User: The target is an XRE family transcriptional regulator from Opitutaceae.

Target sequence: MPIKKADLRREKICQEVIRLLQEEREQRALSMSEVAWRAGLSQQMVSYVERGLRMPTLDTLLRMADALEINLRKIIRKAEAAADQISVNETTNDS

Starting antibody Fv, numbered sequentially along each chain: VH: EVKLLESGPGLVQPSQTLSLTCTVSGFSSSIRSVSWVRQPPGKGLEWIAAIFGKDIERYNSALKSRLSINRDTSKSQVFLKMNSLQTEDTAIYFCTRDDLEEQVEYWGPGTMVTVSS VL: DIQMTQSPPSLSASLGDKVTITCQASQDISKSLAWYQQKPGKAPRQLIRYASSLVLGTPSRFSGSGSGRDFSFSISNVASEDIASYYCLQTSSEPTFGAGTKLEIK

This is the structural model for those sequences.
Amino acid sequence: MPIKKADLRREKICQEVIRLLQEEREQRALSMSEVAWRAGLSQQMVSYVERGLRMPTLDTLLRMADALEINLRKIIRKAEAAADQISVNETTNDS
Amino acid sequence: EVKLLESGPGLVQPSQTLSLTCTVSGFSSSIRSVSWVRQPPGKGLEWIAAIFGKDIERYNSALKSRLSINRDTSKSQVFLKMNSLQTEDTAIYFCTRDDLEEQVEYWGPGTMVTVSS
Amino acid sequence: DIQMTQSPPSLSASLGDKVTITCQASQDISKSLAWYQQKPGKAPRQLIRYASSLVLGTPSRFSGSGSGRDFSFSISNVASEDIASYYCLQTSSEPTFGAGTKLEIK
């Protein structure tokens, strides 16, 4: 099936959430192993999520955000804003 | 100004349960992670437990069966319990907090716990 | 569990010396290692995090290096206020401290 604009938006939000969580981890100078240990995830799971090899469940995202001591709601809000800006730019370019 | 202060019983008898409180003050945001580290007299440092955001609990694997950690966010307090005390548990007990955003680690002054008949 | 082997257990230095303390991890911990200073009767103070990053307020004569399993901590131009015990801490998983190094000034 062709990708619809709504499906693309949701995919961009998911990708941006992951990117933002990785950015937060790096800013806090935490290794993937440390986040995994705090979150009760395997290091492999954290690595696969960050590298885009596994789409995380909501539970996995919550565990990662809790390990980083950040509010997942704020991350999702930022990801939505980024995805909406991209959609606006793509619509403008097409017209 | 961020401050951590440990409080505890000082002297306890073997086989009893230790109860320690870490009171955290000076934060503008909700309480985050707190860890406990102990140091027997004249010896090195030993990490023993932590509570992270959303009440994730972690324990030193050698001590886990005797430990529990919890917190009261409304009072900005973290509690550590250790049951079945032995003389080897005699130590200074520190609470500490790593502020991941500011990359600053805060320590309380420690509280001495002596386990003796 | 990850064991940390810290060397030497004690050392004696003259003012102005450079001293080096090492920690070896039993497995790869990337850069998940910190260095602490503890003066007698005081709580520990973190000097270095992430193997080499000086914590705000740490004098530049302190340095750290290493990755993987082998880590070094150095004090150049040792001063009398550096009399303390020094500990490494790995945080890749369940945190473990090295046994410590007591620094004395001759």

Every structure and outcome here is computed, and none comes from a binding experiment.

What does VH G53L + VH R58F + VL E94F do?

Reply: VH Gly53 grazes the target's Asp66 and Glu69. VH Arg58 hydrogen-bonds to the backbone of target Trp37 and Arg38 and, like VL Glu94, rests against Trp37. The variant is a poorer predicted binder than the start, which stays the reference. VH Phe58 still meets Trp37 but cannot make those hydrogen bonds, a plausible cost, while VH Leu53 and VL Phe94 hardly engage.

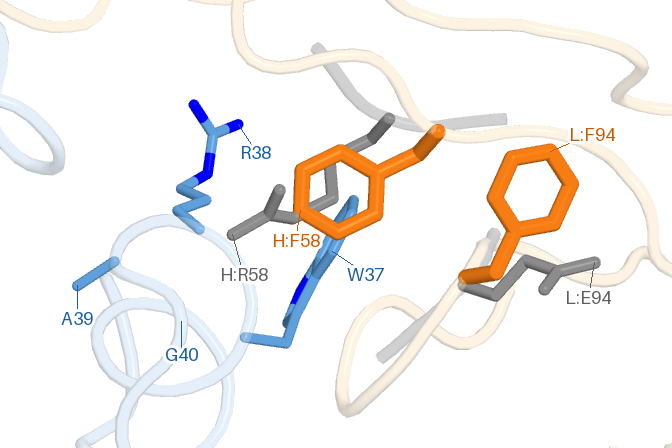
VH R58F and VL E94F near target Trp37 and Arg38, with old side chains gray, new ones orange and target residues blue. Each close-up shows one of several predicted models, with close polar atoms joined by dashes; some don't hold up in repeat predictions, and the text doesn't count them.

User: And VH S33W + F52L + K54Y?

Reply: VH Ser33 hydrogen-bonds to the target's Glu69, VH Phe52 lies against Trp37 and Arg38, and VH Lys54 against Asp66. This too is a poorer predicted binder. VH Trp33 takes over at Arg38, VH Leu52 moves to Asp66, and VH Tyr54 meets Leu62 and Asp66. The rearrangement sacrifices hydrogen bonds to Glu69, Arg38 and Gln27, which may outweigh the new packing.

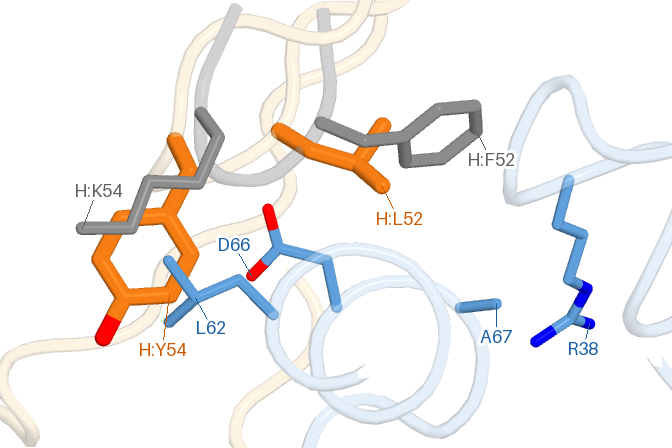
VH F52L and K54Y with target Arg38, Leu62 and Asp66, the old binder overlaid on the new pose.

User: What about VH G53H + D98E + E101K?

Reply: VH Gly53 skims the target's Asp66 and Glu69, VH Asp98 skims Glu69, and VH Glu101 forms a salt bridge with Arg28. The result is a better predicted binder and becomes the reference. VH His53 settles against Asp66 and Glu69, and the longer VH Glu98 reaches Arg38 for a salt bridge. Together these probably offset the bridge that VH Lys101 gives up.

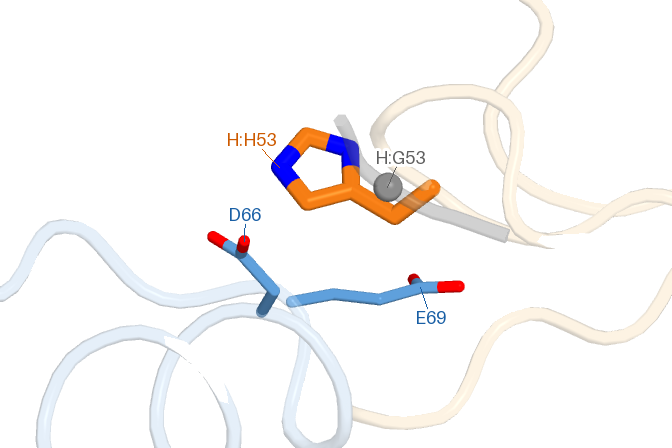
VH G53H beside target Asp66 and Glu69.

User: How does VH R32G + H53G + E98N + E102L fare?

Reply: VH Arg32 leans on the target's Glu69, VH His53 on Asp66 and Glu69, and VH Glu98 pairs with Arg38. VH Glu102 has no stable contact. These mutations give a far poorer predicted binder. VH Leu102 finds Trp37, but the glycines lose the packing around Glu69 and neutral VH Asn98 loses the salt bridge, likely a much greater cost.

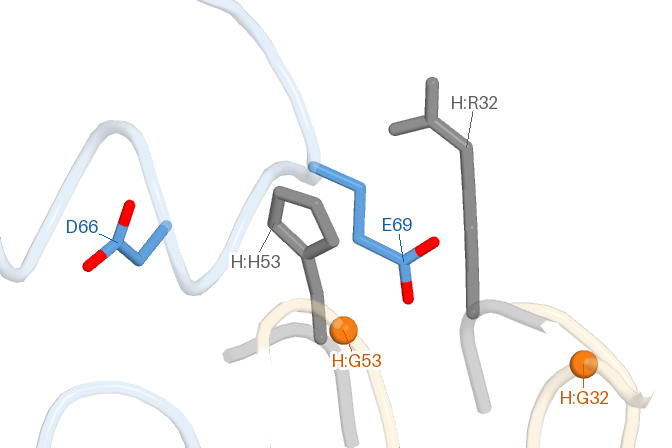
VH H53G and R32G near target Asp66 and Glu69.

User: What happens with VH F52V + VL T91V + VL P95K?

Reply: VH Phe52 covers the target's Trp37 and Arg38, VL Thr91 hydrogen-bonds to Glu34, and VL Pro95 sits against Trp37. This is a much poorer predicted binder. It has no reliable placement, so its contacts cannot be read. Disturbing three contacts on one target helix may be too much.

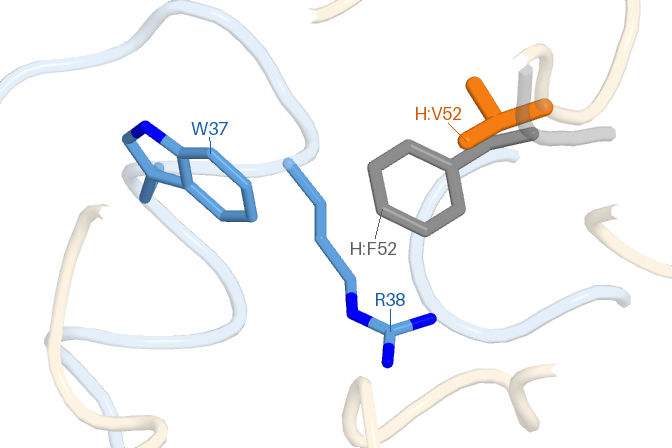
VH F52V with target Trp37 and Arg38, the variant overlaid on the earlier design's pose.

User: And VH V104E alone?

Reply: VH Val104 has no lasting contact with the target. The variant is neither a better nor a poorer predicted binder, and the reference stays. The glutamate also makes no stable contact, which probably explains the tolerance, although VL Ser92 loses a backbone hydrogen bond to target Glu34.

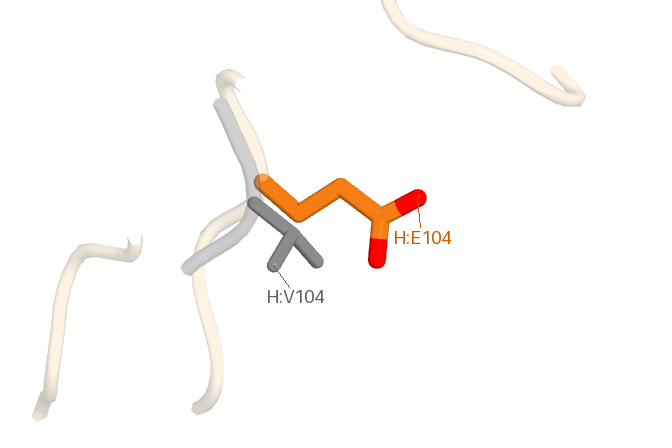
VH V104E, with no target residue close enough to draw.

User: What does VH S33H + F52Q + K101D do?

Reply: VH Ser33 now only brushes the target's Glu69, VH Phe52 lies on Trp37 and Arg38, and VH Lys101 brushes Arg28. A far poorer predicted binder results. The antibody docks differently, with VH Gln52 hydrogen-bonding to Lys78, VH His33 near Glu23 and VH Asp101 near Ile70, Asn71 and Lys74. Replacing the phenyl ring with a polar amide may help dislodge it.

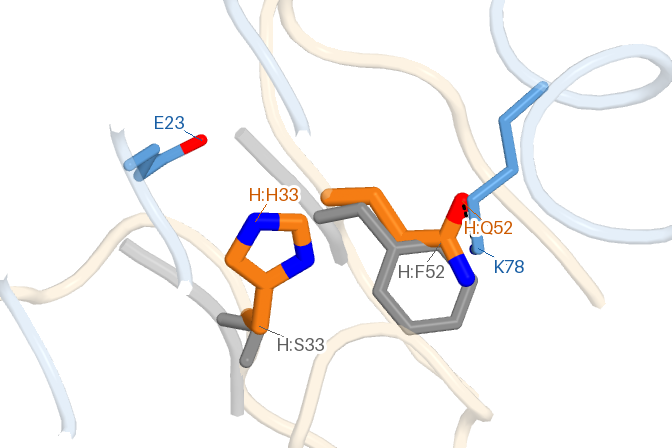
VH F52Q and S33H with target Glu23 and Lys78, the old binder overlaid on the new pose.

User: What about VH F52V by itself?

Reply: VH Phe52 spans the target's Trp37 and Arg38. This one mutation makes a much poorer predicted binder. Valine only grazes Arg38, so the position seems to need more reach than a short, branched side chain offers.

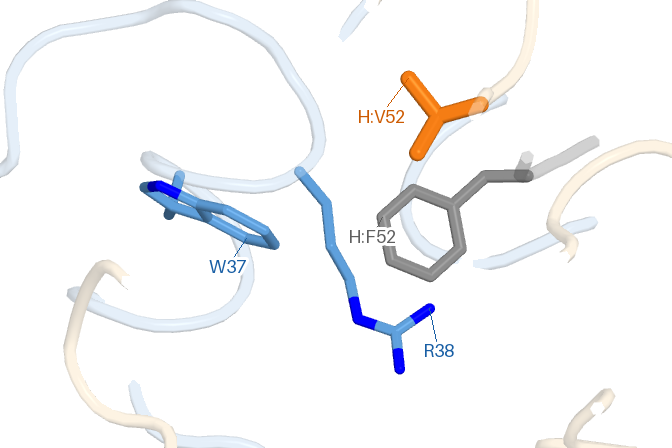
VH F52V beside target Trp37 and Arg38.

User: And VL S30E?

Reply: VL Ser30 makes no consistent target contact. With glutamate the design is a better predicted binder, and it becomes the reference. VL Glu30 rests on the target's Ser31 and hydrogen-bonds to both the backbone and side chain of Ser33. This is the start of a helix, where exposed backbone NH groups typically welcome a carboxylate, the likely source of the gain.

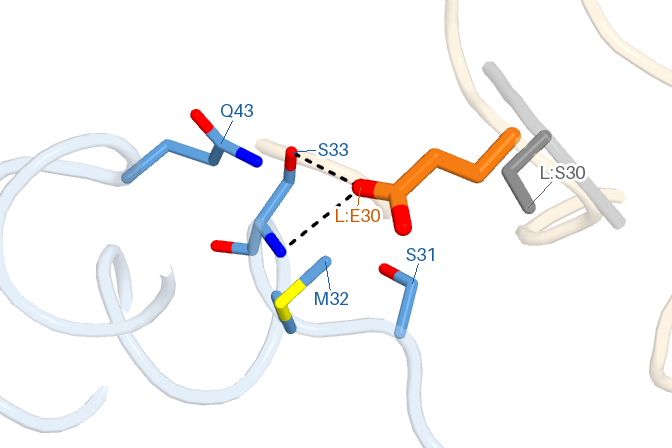
VL S30E with target Ser31, Met32, Ser33 and Gln43.

User: How does VL Y50I fare?

Reply: VL Tyr50 lies along the target's loop at Ala29, Leu30 and Ser31. The swap yields a poorer predicted binder. Isoleucine reaches only Ala29, and VL Glu30 loses its hold on Ser31 and the Ser33 backbone. The broad ring probably both covers the loop and steadies that nearby contact.

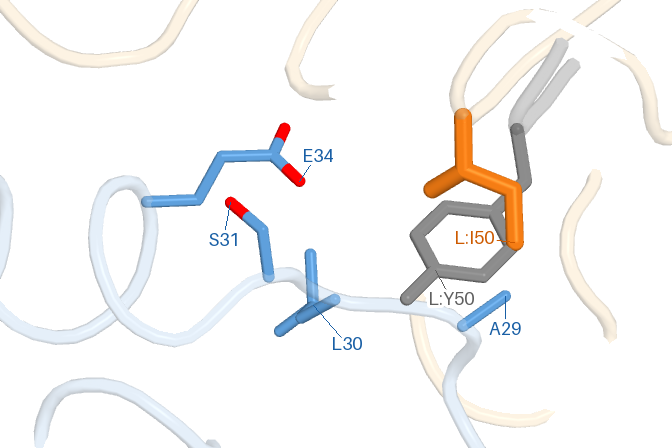
VL Y50I with target Ala29, Leu30, Ser31 and Glu34.

User: What about VH F52I + VH R58N + VH L100V + VL Y50N?

Reply: VH Phe52 and VH Arg58 hold the target's Trp37 and Arg38, VH Leu100 nestles among Arg28, Leu30 and Glu69, and VL Tyr50 covers Ala29 to Ser31. The combination is a poorer predicted binder. VH Ile52 loses Trp37, VH Asn58 the Arg38 hydrogen bond, and VH Val100 Leu30, while VL Asn50 hardly reaches Ala29. Smaller side chains apparently lose more than a new salt bridge from VH Arg32 to Glu69 recovers.

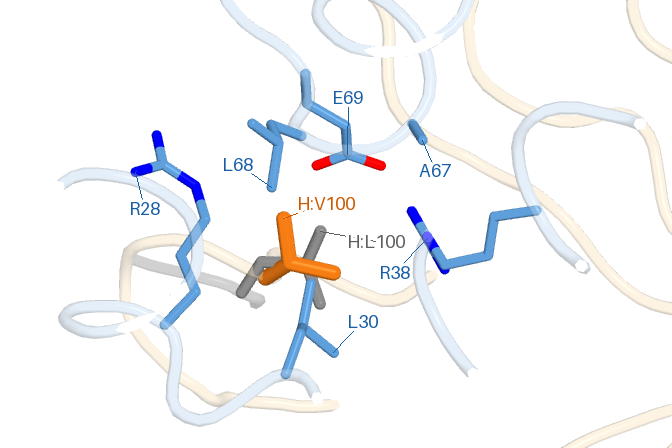
VH L100V among target Arg28, Leu30, Arg38 and Glu69.

User: And VH R58V + VH L100A + VL R49Y + VL S93M?

Reply: VH Arg58 hydrogen-bonds to the target's backbone at Trp37 and Arg38, as framework residue VL Arg49 does at Arg28. VH Leu100 contacts Arg28, Leu30 and Glu69, and VL Ser93 contacts Trp37. This is a far poorer predicted binder. No trustworthy docking emerges, perhaps because both arginines and the leucine's bulk disappear together.

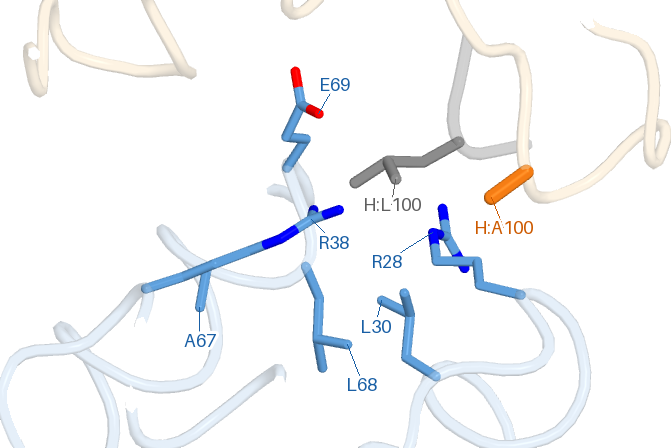
VH L100A among target Arg28, Leu30, Arg38 and Glu69.

User: What does VH S33Y + VH K101I + VL Y50R + VL S93A do?

Reply: VH Ser33 hydrogen-bonds to the target's Glu69, VH Lys101 skims Arg28, VL Tyr50 covers Ala29 to Ser31, and VL Ser93 touches Trp37. The step produces a poorer predicted binder. VL Arg50 gains a salt bridge to Glu34 and a hydrogen bond to Ala29, and VH Ile101 meets Arg28. But loop coverage shrinks and VL Glu30 again loses the Ser33 backbone, which may matter more.

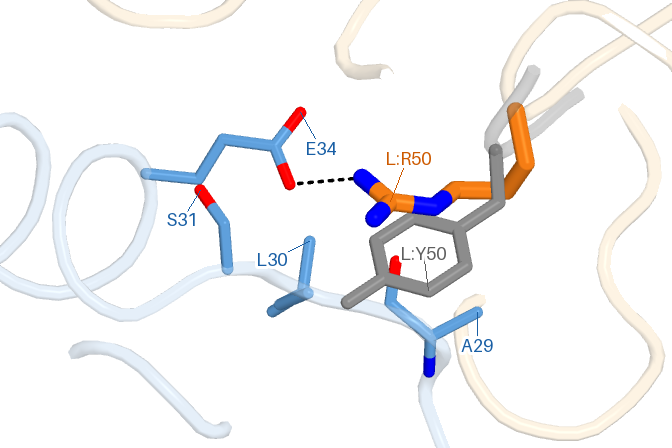
VL Y50R with target Ala29, Leu30, Ser31 and Glu34.

User: What happens with VH R32G + VH K101E + VL E30S?

Reply: VH Arg32 lies against the target's Glu69 and hydrogen-bonds to its backbone, VH Lys101 grazes Arg28, and VL Glu30 holds Ser31 and Ser33. The variant is a poorer predicted binder. All three replacements make only glancing contact, and VH Glu101 does not recover its salt bridge. Undoing the VL Glu30 gain probably contributes.

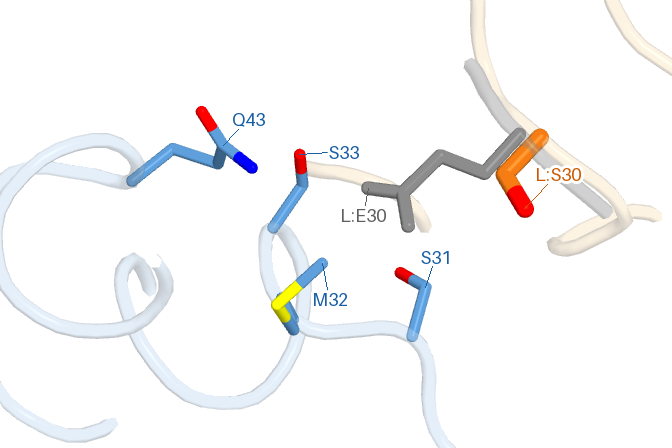
VL E30S with target Ser31, Met32, Ser33 and Gln43.

User: How about VH R32K + VH F52M + VL S92A + VL S93G?

Reply: VH Arg32 holds the target's Glu69, and VH Phe52 covers Trp37 and Arg38. VL Ser92 skims Ser33, Glu34 and Trp37, and VL Ser93 rests on Trp37. This is a better predicted binder and the new reference. VH Met52 keeps the Arg38 contact, while the other replacements touch only lightly, so their own contacts do not explain the gain. It may come from neighbors: VH Leu100 meets Arg38, VH Lys101 settles on Arg28, and VL Glu30 adds a hydrogen bond to the Met32 backbone.

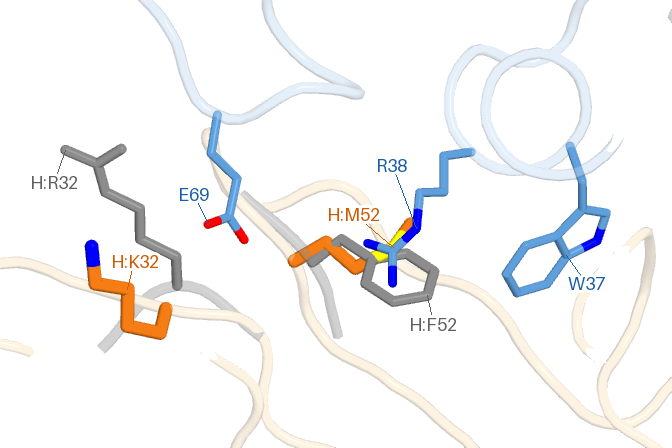
VH F52M and R32K with target Trp37, Arg38 and Glu69.

User: And VL E30P + Y50T + G93F + P95F?

Reply: VL Glu30 grips the target's Ser31 to Ser33, VL Tyr50 covers Ala29 to Ser31, VL Gly93 grazes Trp37, and VL Pro95 sits against it. Out comes a much poorer predicted binder. VL Pro30 loses contact and VL Thr50 only brushes Ala29, likely releasing that loop, while the phenylalanines add no new contacts.

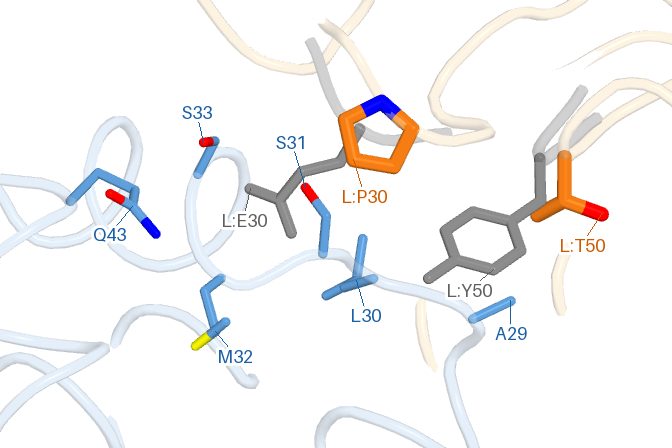
VL E30P and Y50T along target Ala29 to Ser33.

User: Which design is best overall, and what does this target want?

Reply: The best carries VH R32K + F52M + G53H + D98E + E101K and VL S30E + S92A + S93G. It is a far better predicted binder than the start, with a confidently modelled interface.

Its sequence: VH: EVKLLESGPGLVQPSQTLSLTCTVSGFSSSIKSVSWVRQPPGKGLEWIAAIMHKDIERYNSALKSRLSINRDTSKSQVFLKMNSLQTEDTAIYFCTREDLKEQVEYWGPGTMVTVSS VL: DIQMTQSPPSLSASLGDKVTITCQASQDIEKSLAWYQQKPGKAPRQLIRYASSLVLGTPSRFSGSGSGRDFSFSISNVASEDIASYYCLQTAGEPTFGAGTKLEIK

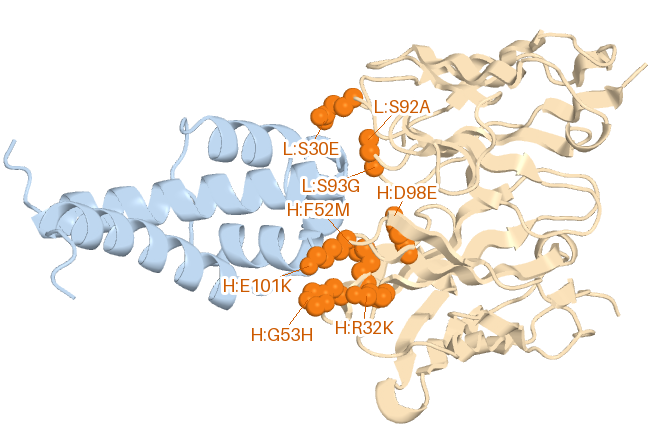
The whole final complex, target pale blue and binder pale orange, with side chains changed from the start as orange spheres.

The predictions favor glutamate at VL 30 to cap the target helix at Met32 and Ser33, and tyrosine at VL 50 across Ala29 to Ser31. At VH 52 they favor a long hydrophobic side chain, methionine or phenylalanine, against Arg38. Single mutations support each of these positions, though methionine appears only in combination.

With less certainty, from grouped mutations, they favor VH Glu98 pairing with Arg38, VH Arg58 bonding to the Trp37 and Arg38 backbone, VH His53 against Asp66 and Glu69, and VH Leu100 among Arg28, Leu30 and Glu69. VL Thr91 bonds to Glu34, and VL Pro95 and VH Trp47 rest on Trp37.

They disfavor shortening VH 52, replacing VL Tyr50, or trading established hydrogen bonds for hydrophobic bulk.